# Mutating a minibinder against small, acid-soluble spore protein N

The target is small, acid-soluble spore protein N from Bacillaceae.

Target sequence: MPYHKNKQQAFQAAEQGMEQARDIYQQLDPSSSEYGHYLQRLKQEIDETEQQLENAHEVASETQRKQLENYQAEIDTMKQNLE

Starting binder: PPREISLSEAQRLGQAWLEERPEIRSAEEFYRRFLEFLRANGLEVEADEEQLRLALSIVFAGVLLKRAAQ

Here is the predicted structure of the unmutated complex.
């Protein structure tokens, strides 16, 4: 039988991705000489976090679905503000 | 009774609201004053308090980033 992440592991991965994305996003500094490097790191983290949100959505309980929708709204806001 | 808005709507409204108020220089001030604005207009956000606070901190940081890029 193939292995699959259980519901809790998938949800926890999404939460960890959200925390990492928030951390980089809130520390961005356009005046820093390292801004471009951190911006690229943030874009990579957002992509990974969106994959984790999709994975969690596939196995989410009813209770978890609302939280995942809220996480996606936060990610969408970050993406809009980076345009 | 208050009309409920989604977290996504609150973020969009908060961003537009904050963009017109450059004197607001902290996320805490933004949170307090934006919540007062919502209450004054009969609005409530369909999200728990912790999630709303985090989401609005993202809005605040985003507005600051846009101002720095201009």
């Amino acid at each position: 039988m193939p292995y699959h992440k259980n519901k809790q592991q998938a949800f926890q991965a999404a939460e960890q991705g959200m925390e990492q994305a928030r951390d980089i996003y809130q520390q961005l500094d356009p005046s820093s000489s390292e801004y471009g490097h951190y911006l690229q790191r943030l874009k990579q983290e957002i992509d990974e976090t969106e994959q984790q949100l999709e994975n969690a959505h596939e196995v989410a309980s009813e209770t978890q679905r609302k939280q995942l929708e809220n996480y996606q709204a936060e990610i969408d806001t970050m993406k809009q503000n980076l345009e | 009774p208050p009309r409920e808005i989604s977290l996504s709507e609150a973020q969009r409204l908060g961003q537009a609201w904050l963009e017109e108020r450059p004197e607001i220089r902290s996320a805490e001030e933004f949170y307090r004053r934006f919540l007062e604005f919502l209450r004054a207009n009969g609005l409530e956000v369909e999200a728990d308090e912790e999630q709303l606070r985090l989401a609005l901190s993202i809005v605040f940081a985003g507005v600051l980033l846009k101002r720095a890029a201009q």

All structures and effects here are computer predictions, with nothing measured in a lab.

## Round 1: Q51Y

What happens when tyrosine replaces Q51 in the binder's helix 3?

Result: Q51Y ranks worse, so the starting binder remains the current lead. Q51 hydrogen-bonds to target Q67 and E74 and rests against N70. The ring may be too bulky for this polar patch, but the mutant cannot be placed reliably enough to tell.

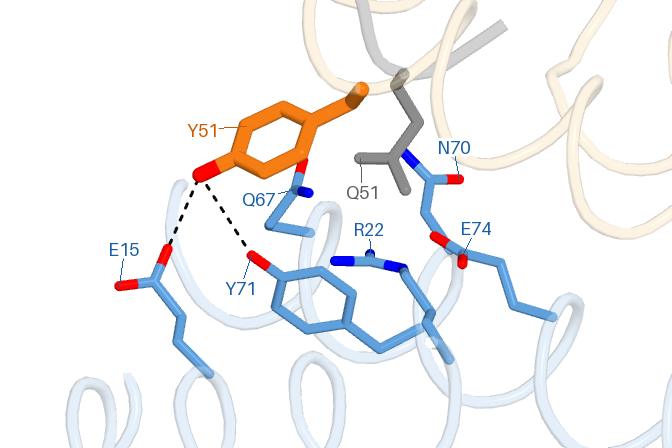
Q51Y, with the old side chain gray, the new one orange and target residues, including Q67, N70 and E74, blue. Here and below, any dashes link polar atoms that lie close in one sampled model; only those that persist from model to model count as bonds in the text.

## Round 2: G62R

How does arginine fare in place of G62 in helix 3?

Result: The predicted effect of G62R is negative. The glycine backbone hydrogen-bonds to target Y25, a close approach that may leave little room for a long side chain. The mutant's own contacts are uncertain.

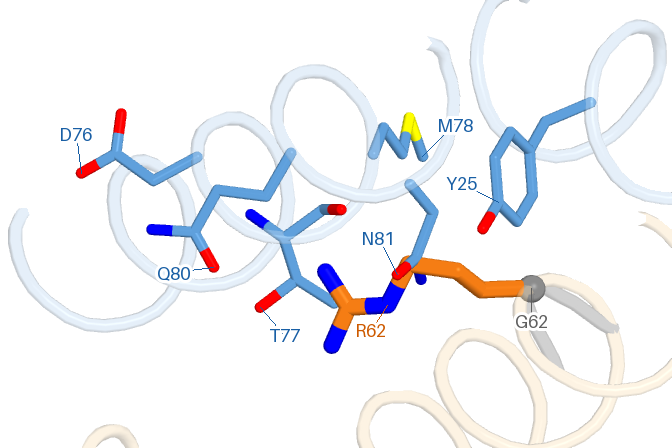
G62R laid onto the earlier design's pose, near target Y25, T77, M78 and N81.

## Round 3: L65I

What does exchanging L65 in helix 3 for its isomer do?

Result: L65I is disfavored by the calculation. Leucine lies against target Y25, L28 and P30, where a helix gives way to a loop. No dependable arrangement emerges with isoleucine, whose branch nearer the backbone may fit less well.

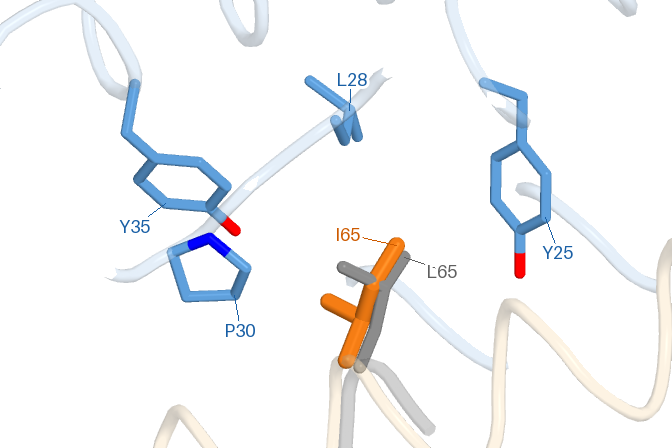
L65I beside target Y25, L28 and P30.

## Round 4: A55N

What follows when A55 in helix 3 becomes asparagine?

Result: A55N is expected to reduce affinity. Alanine only grazes target E74, and the mutant's placement is unclear, so the contacts do not explain the loss.

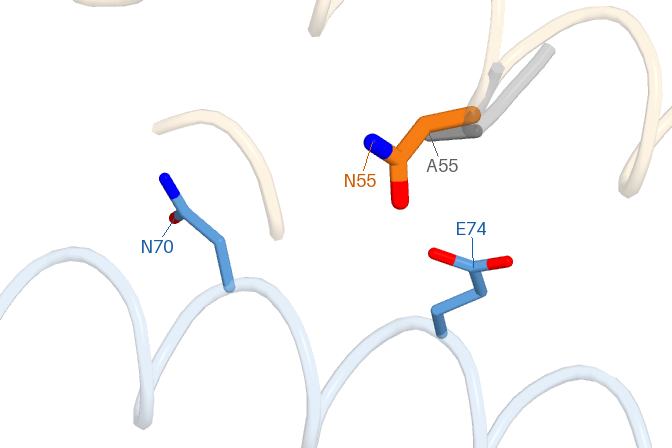
A55N with target N70 and E74.

## Round 5: Q51N

How does a shorter amide do at binder position 51?

Result: Q51N ranks far better and becomes the current lead. Asparagine keeps the hydrogen bond to target Q67 but gives up glutamine's contacts with E74 and N70. Binder E46 also stops packing against target K66. A shorter side chain may let helix 3 settle more comfortably, though these losses alone do not explain the gain.

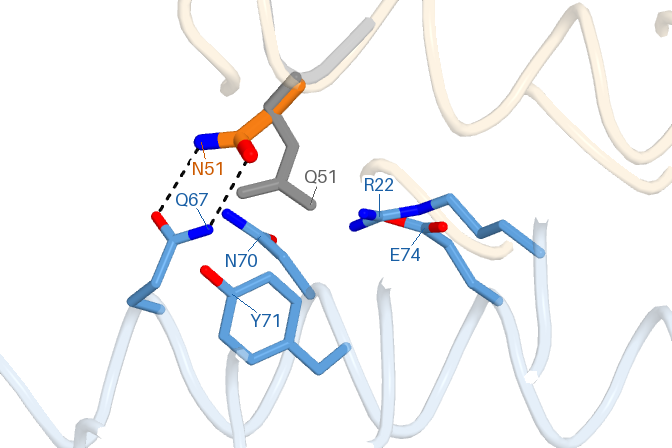
Q51N among target Q67, N70 and E74.

## Round 6: A61V

What is the effect of enlarging A61 in helix 3 to valine?

Result: The A61V mutant is predicted to bind far more weakly. Alanine's methyl group sits against target Y25. The mutant has no trustworthy binding geometry, and one plausible reading is that valine crowds the ring.

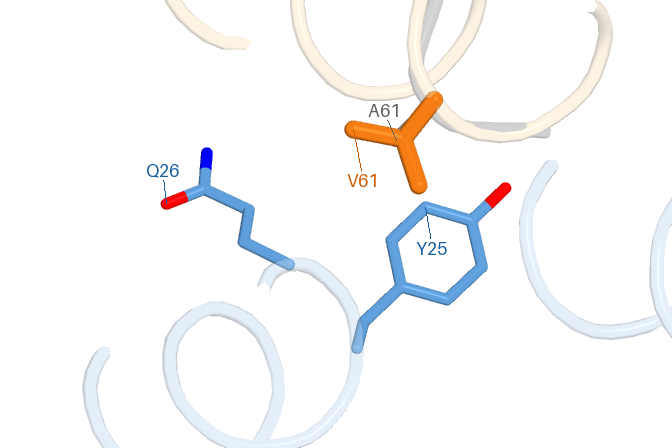
A61V next to target Y25 and Q26.

## Round 7: Q11M

How does methionine compare with Q11 in the binder's helix 1?

Result: Q11M is expected to enhance affinity greatly, and it joins Q51N in the current lead. Glutamine hydrogen-bonds to target T77, whereas methionine lies along A73, E74 and T77. Its flexible, nonpolar chain probably suits the carbon-rich parts of these residues.

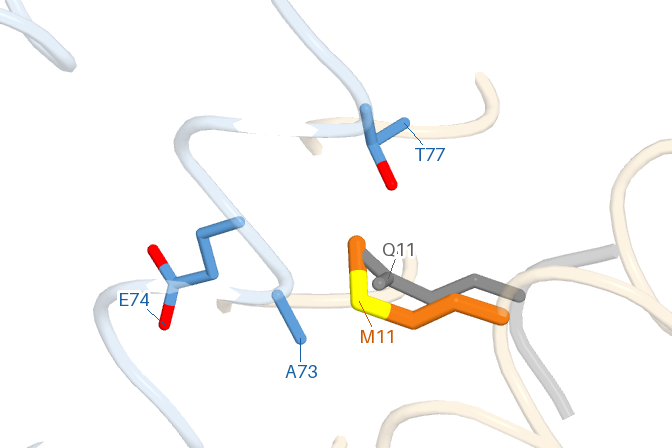
Q11M alongside target A73, E74 and T77.

## Round 8: I58T

What happens when I58 in helix 3 becomes threonine?

Result: The calculation disfavors I58T. Isoleucine nestles among target R22, Y25, Q26, T77 and M78, with a backbone hydrogen bond to Y25. Threonine keeps only the packing against Y25 and M78, and binder S57 loses its hydrogen bond to target Q26. The smaller, polar residue seems to underfill the site.

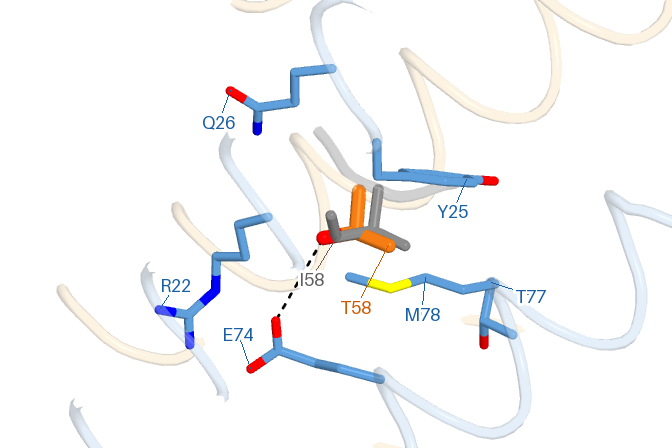
I58T amid target R22, Y25, Q26, T77 and M78.

## Round 9: Q15Y

How does tyrosine perform in place of Q15 in helix 1?

Result: Q15Y has a negative predicted effect. Glutamine hydrogen-bonds to target N81, which tyrosine merely brushes. The rigid ring probably cannot reproduce the pairing of two amides.

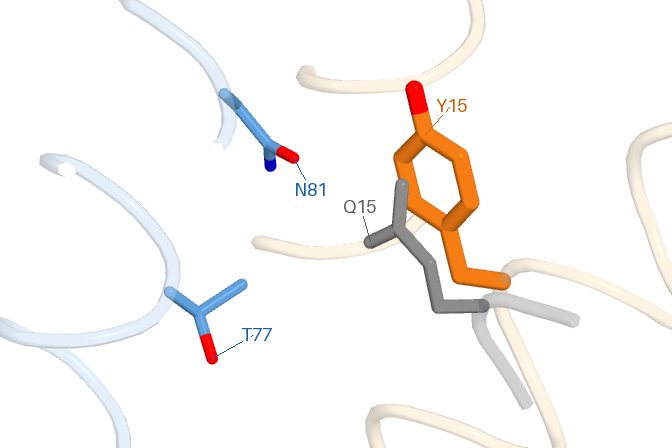
Q15Y near target T77 and N81.

## Round 10: L54S

What does swapping L54 in helix 3 for serine do?

Result: L54S is favored by the calculation and is carried forward with Q51N and Q11M. Leucine leans on target R22, while serine hydrogen-bonds to both R22 and E74. Binder I58 also gains packing against target E74. A small hydroxyl appears to suit this charged pair better than a hydrocarbon does.

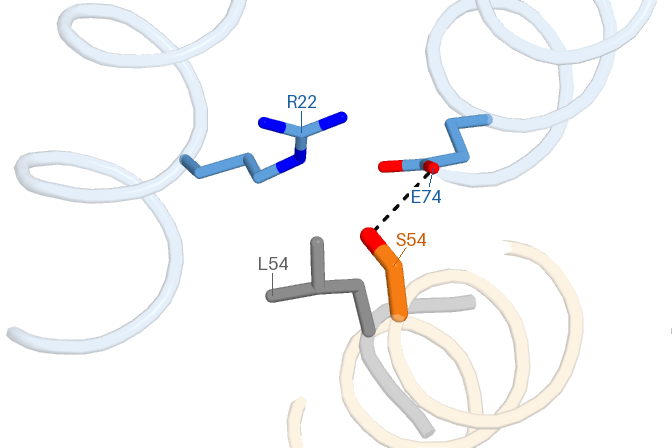
L54S with target R22 and E74.

## Round 11: I58V

How does valine, one carbon smaller, compare with binder I58?

Result: I58V ranks worse. Valine still touches target Y25, E74, T77 and M78, but loses R22, Q26 and the backbone hydrogen bond to Y25. The bond from binder S57 to target Q26 also goes, although binder K66 gains packing against target N81. Since valine and threonine both fall short, isoleucine's reach probably matters.

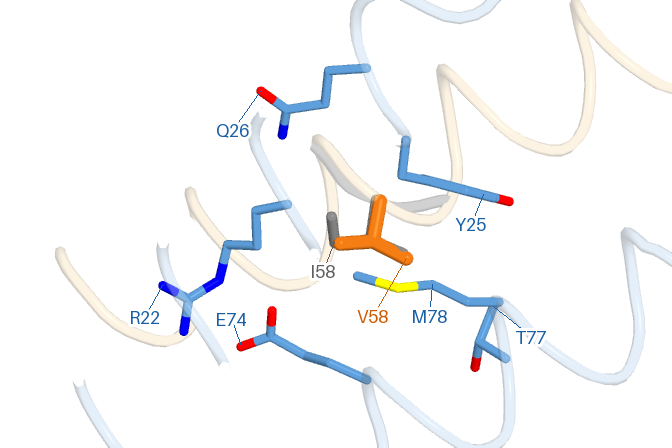
I58V among target R22, Y25, Q26, E74, T77 and M78.

## Round 12: L65R

What comes of placing arginine at binder position 65?

Result: Weaker binding is predicted for L65R. Arginine retains leucine's packing against target L28 and P30 and adds hydrogen bonds to the backbone of Y25 and L28. Elsewhere, binder E46 gains a salt bridge with target K66, and binder N51 a hydrogen bond to target E74. However, binder Q15, I58 and A61 lose contacts with target N81, Q26 and Y25, respectively, which may outweigh the new polar links.

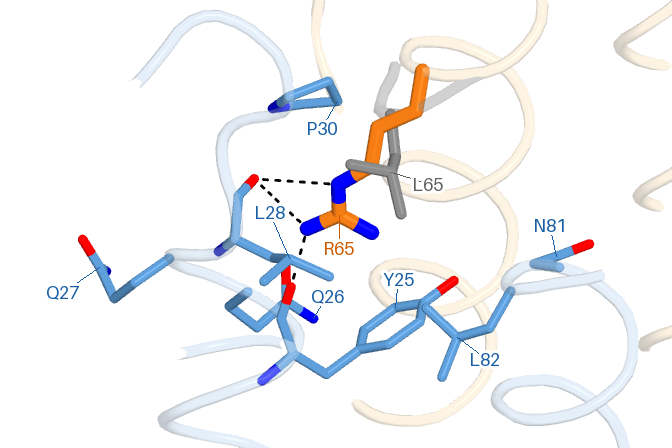
L65R near target Y25, L28 and P30.

## Round 13: S54G

What happens when binder S54 becomes glycine?

Result: S54G is disfavored by the calculation. Serine's hydrogen bonds to target R22 and E74 vanish with no lasting contact in their place, and binder I58 parts from target E74. This suggests that serine contributes through its hydroxyl, beyond simply being smaller than leucine.

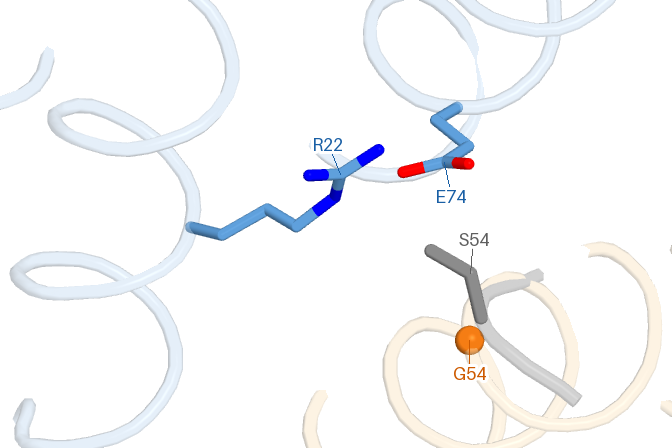
S54G beside target R22 and E74.

## Round 14: M11W

How does tryptophan fare at binder position 11?

Result: The predicted effect of M11W is strongly negative. Tryptophan touches and hydrogen-bonds to target T77 but gives up methionine's contacts with A73 and E74. Hydrogen bonds from binder Q15, S57 and the I58 backbone also disappear, so the stiff, bulky ring may disturb the wider interface.

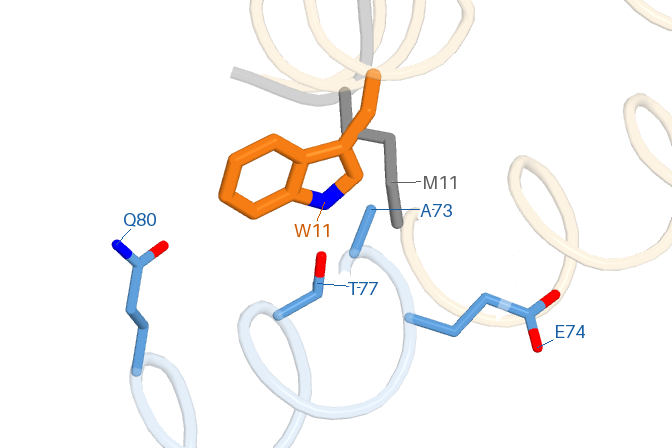
M11W with target A73, E74, T77 and Q80.

## Round 15: N51H

What does histidine do in place of binder N51?

Result: N51H ranks far worse. Histidine keeps the hydrogen bond to target Q67 and adds packing there. Yet binder S54 and I58 lose their contacts with target E74, and binder A61 with target Q26. Together with Q51Y, this suggests that rings are too large here.

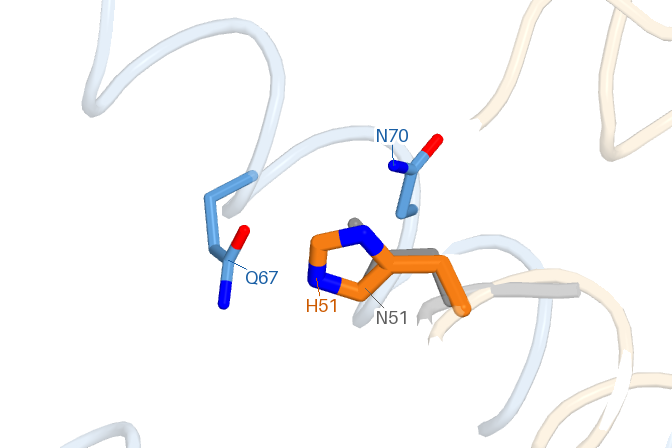
N51H near target Q67 and N70.

## Round 16: K66A

What follows when the binder's K66, in helix 3, is trimmed to alanine?

Result: Predicted affinity is about unchanged by K66A, and the current lead keeps lysine. That lysine only skims target N81, and alanine makes no persistent contact. Hydrogen bonds from binder Q15 and the I58 and G62 backbones also drop out, so not every lost bond carries a visible cost.

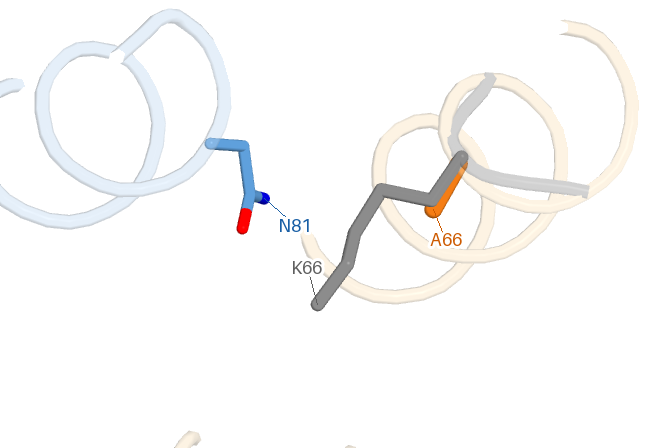
K66A beside target N81.

## Round 17: A55E

How does glutamate do at binder position 55?

Result: A55E is expected to reduce affinity sharply. Where alanine lightly touches target E74, glutamate presses against it, bringing like charges together. Binder N51 loses its hydrogen bond to target Q67, and binder S54 its bonds to target R22 and E74. Repulsion probably contributes, and since neutral asparagine also ranks worse, size may too.

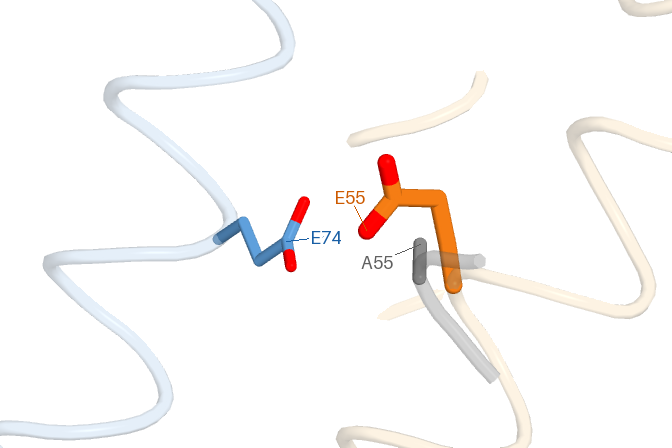
A55E next to target E74.

## Round 18: L65N

What is the effect of asparagine at binder position 65?

Result: The calculation strongly disfavors L65N. Leucine's packing against target L28 and P30 dwindles to a faint touch on P30. Binder E46 and N51 gain the same polar links as with L65R, but binder Q15 loses its bond to target N81, and binder S57 and I58 lose contacts with target Q26. A short amide seems a poor match for this nonpolar patch.

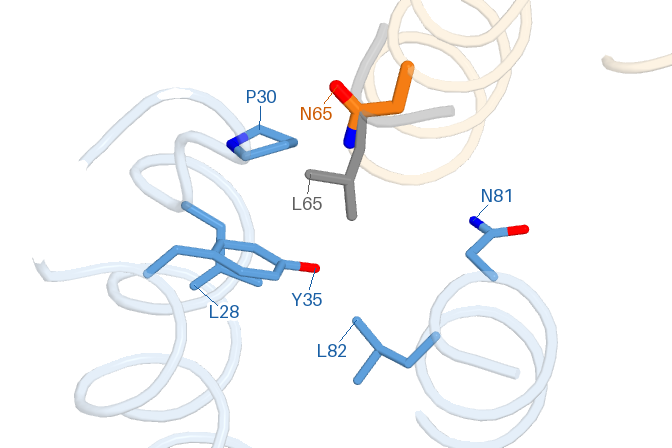
L65N near target L28 and P30.

## The design with Q11M, Q51N and L54S

The best design overall carries these three mutations. It ranks far better than the start, and its interface is predicted with confidence.

Final sequence: PPREISLSEAMRLGQAWLEERPEIRSAEEFYRRFLEFLRANGLEVEADEENLRSALSIVFAGVLLKRAAQ

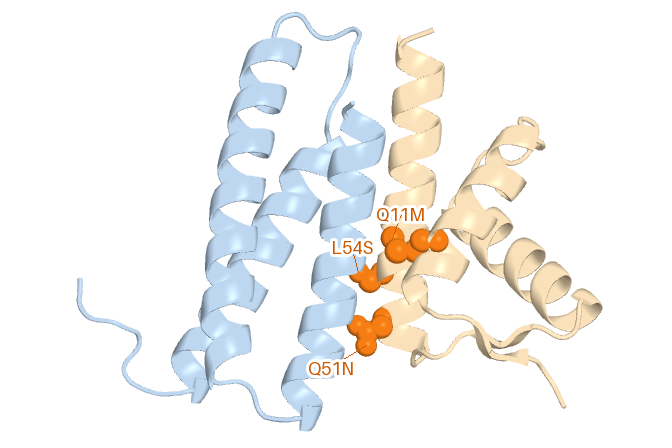
The whole final complex, with the target pale blue, the binder pale orange and the side chains changed by Q11M, Q51N and L54S as orange spheres.

## What this target wants from a binder

The predictions favor closely fitted nonpolar side chains: binder I58 against the target surface around Y25 and M78, binder L65 on target L28 and P30, and flexible binder M11 along target A73, E74 and T77.

Around these, they favor neutral hydrogen-bonding groups: binder N51 for target Q67, binder S54 for target R22 and E74, and binder Q15 for target N81. Small residues are preferred at binder positions 55, 61 and 62, while position 66 accepts lysine or alanine.

On the binder, the calculations argue against rings at 11, 15 and 51, shorter side chains at 58, glycine at 54, isoleucine or polar residues at 65, and a negative charge at 55, beside target E74.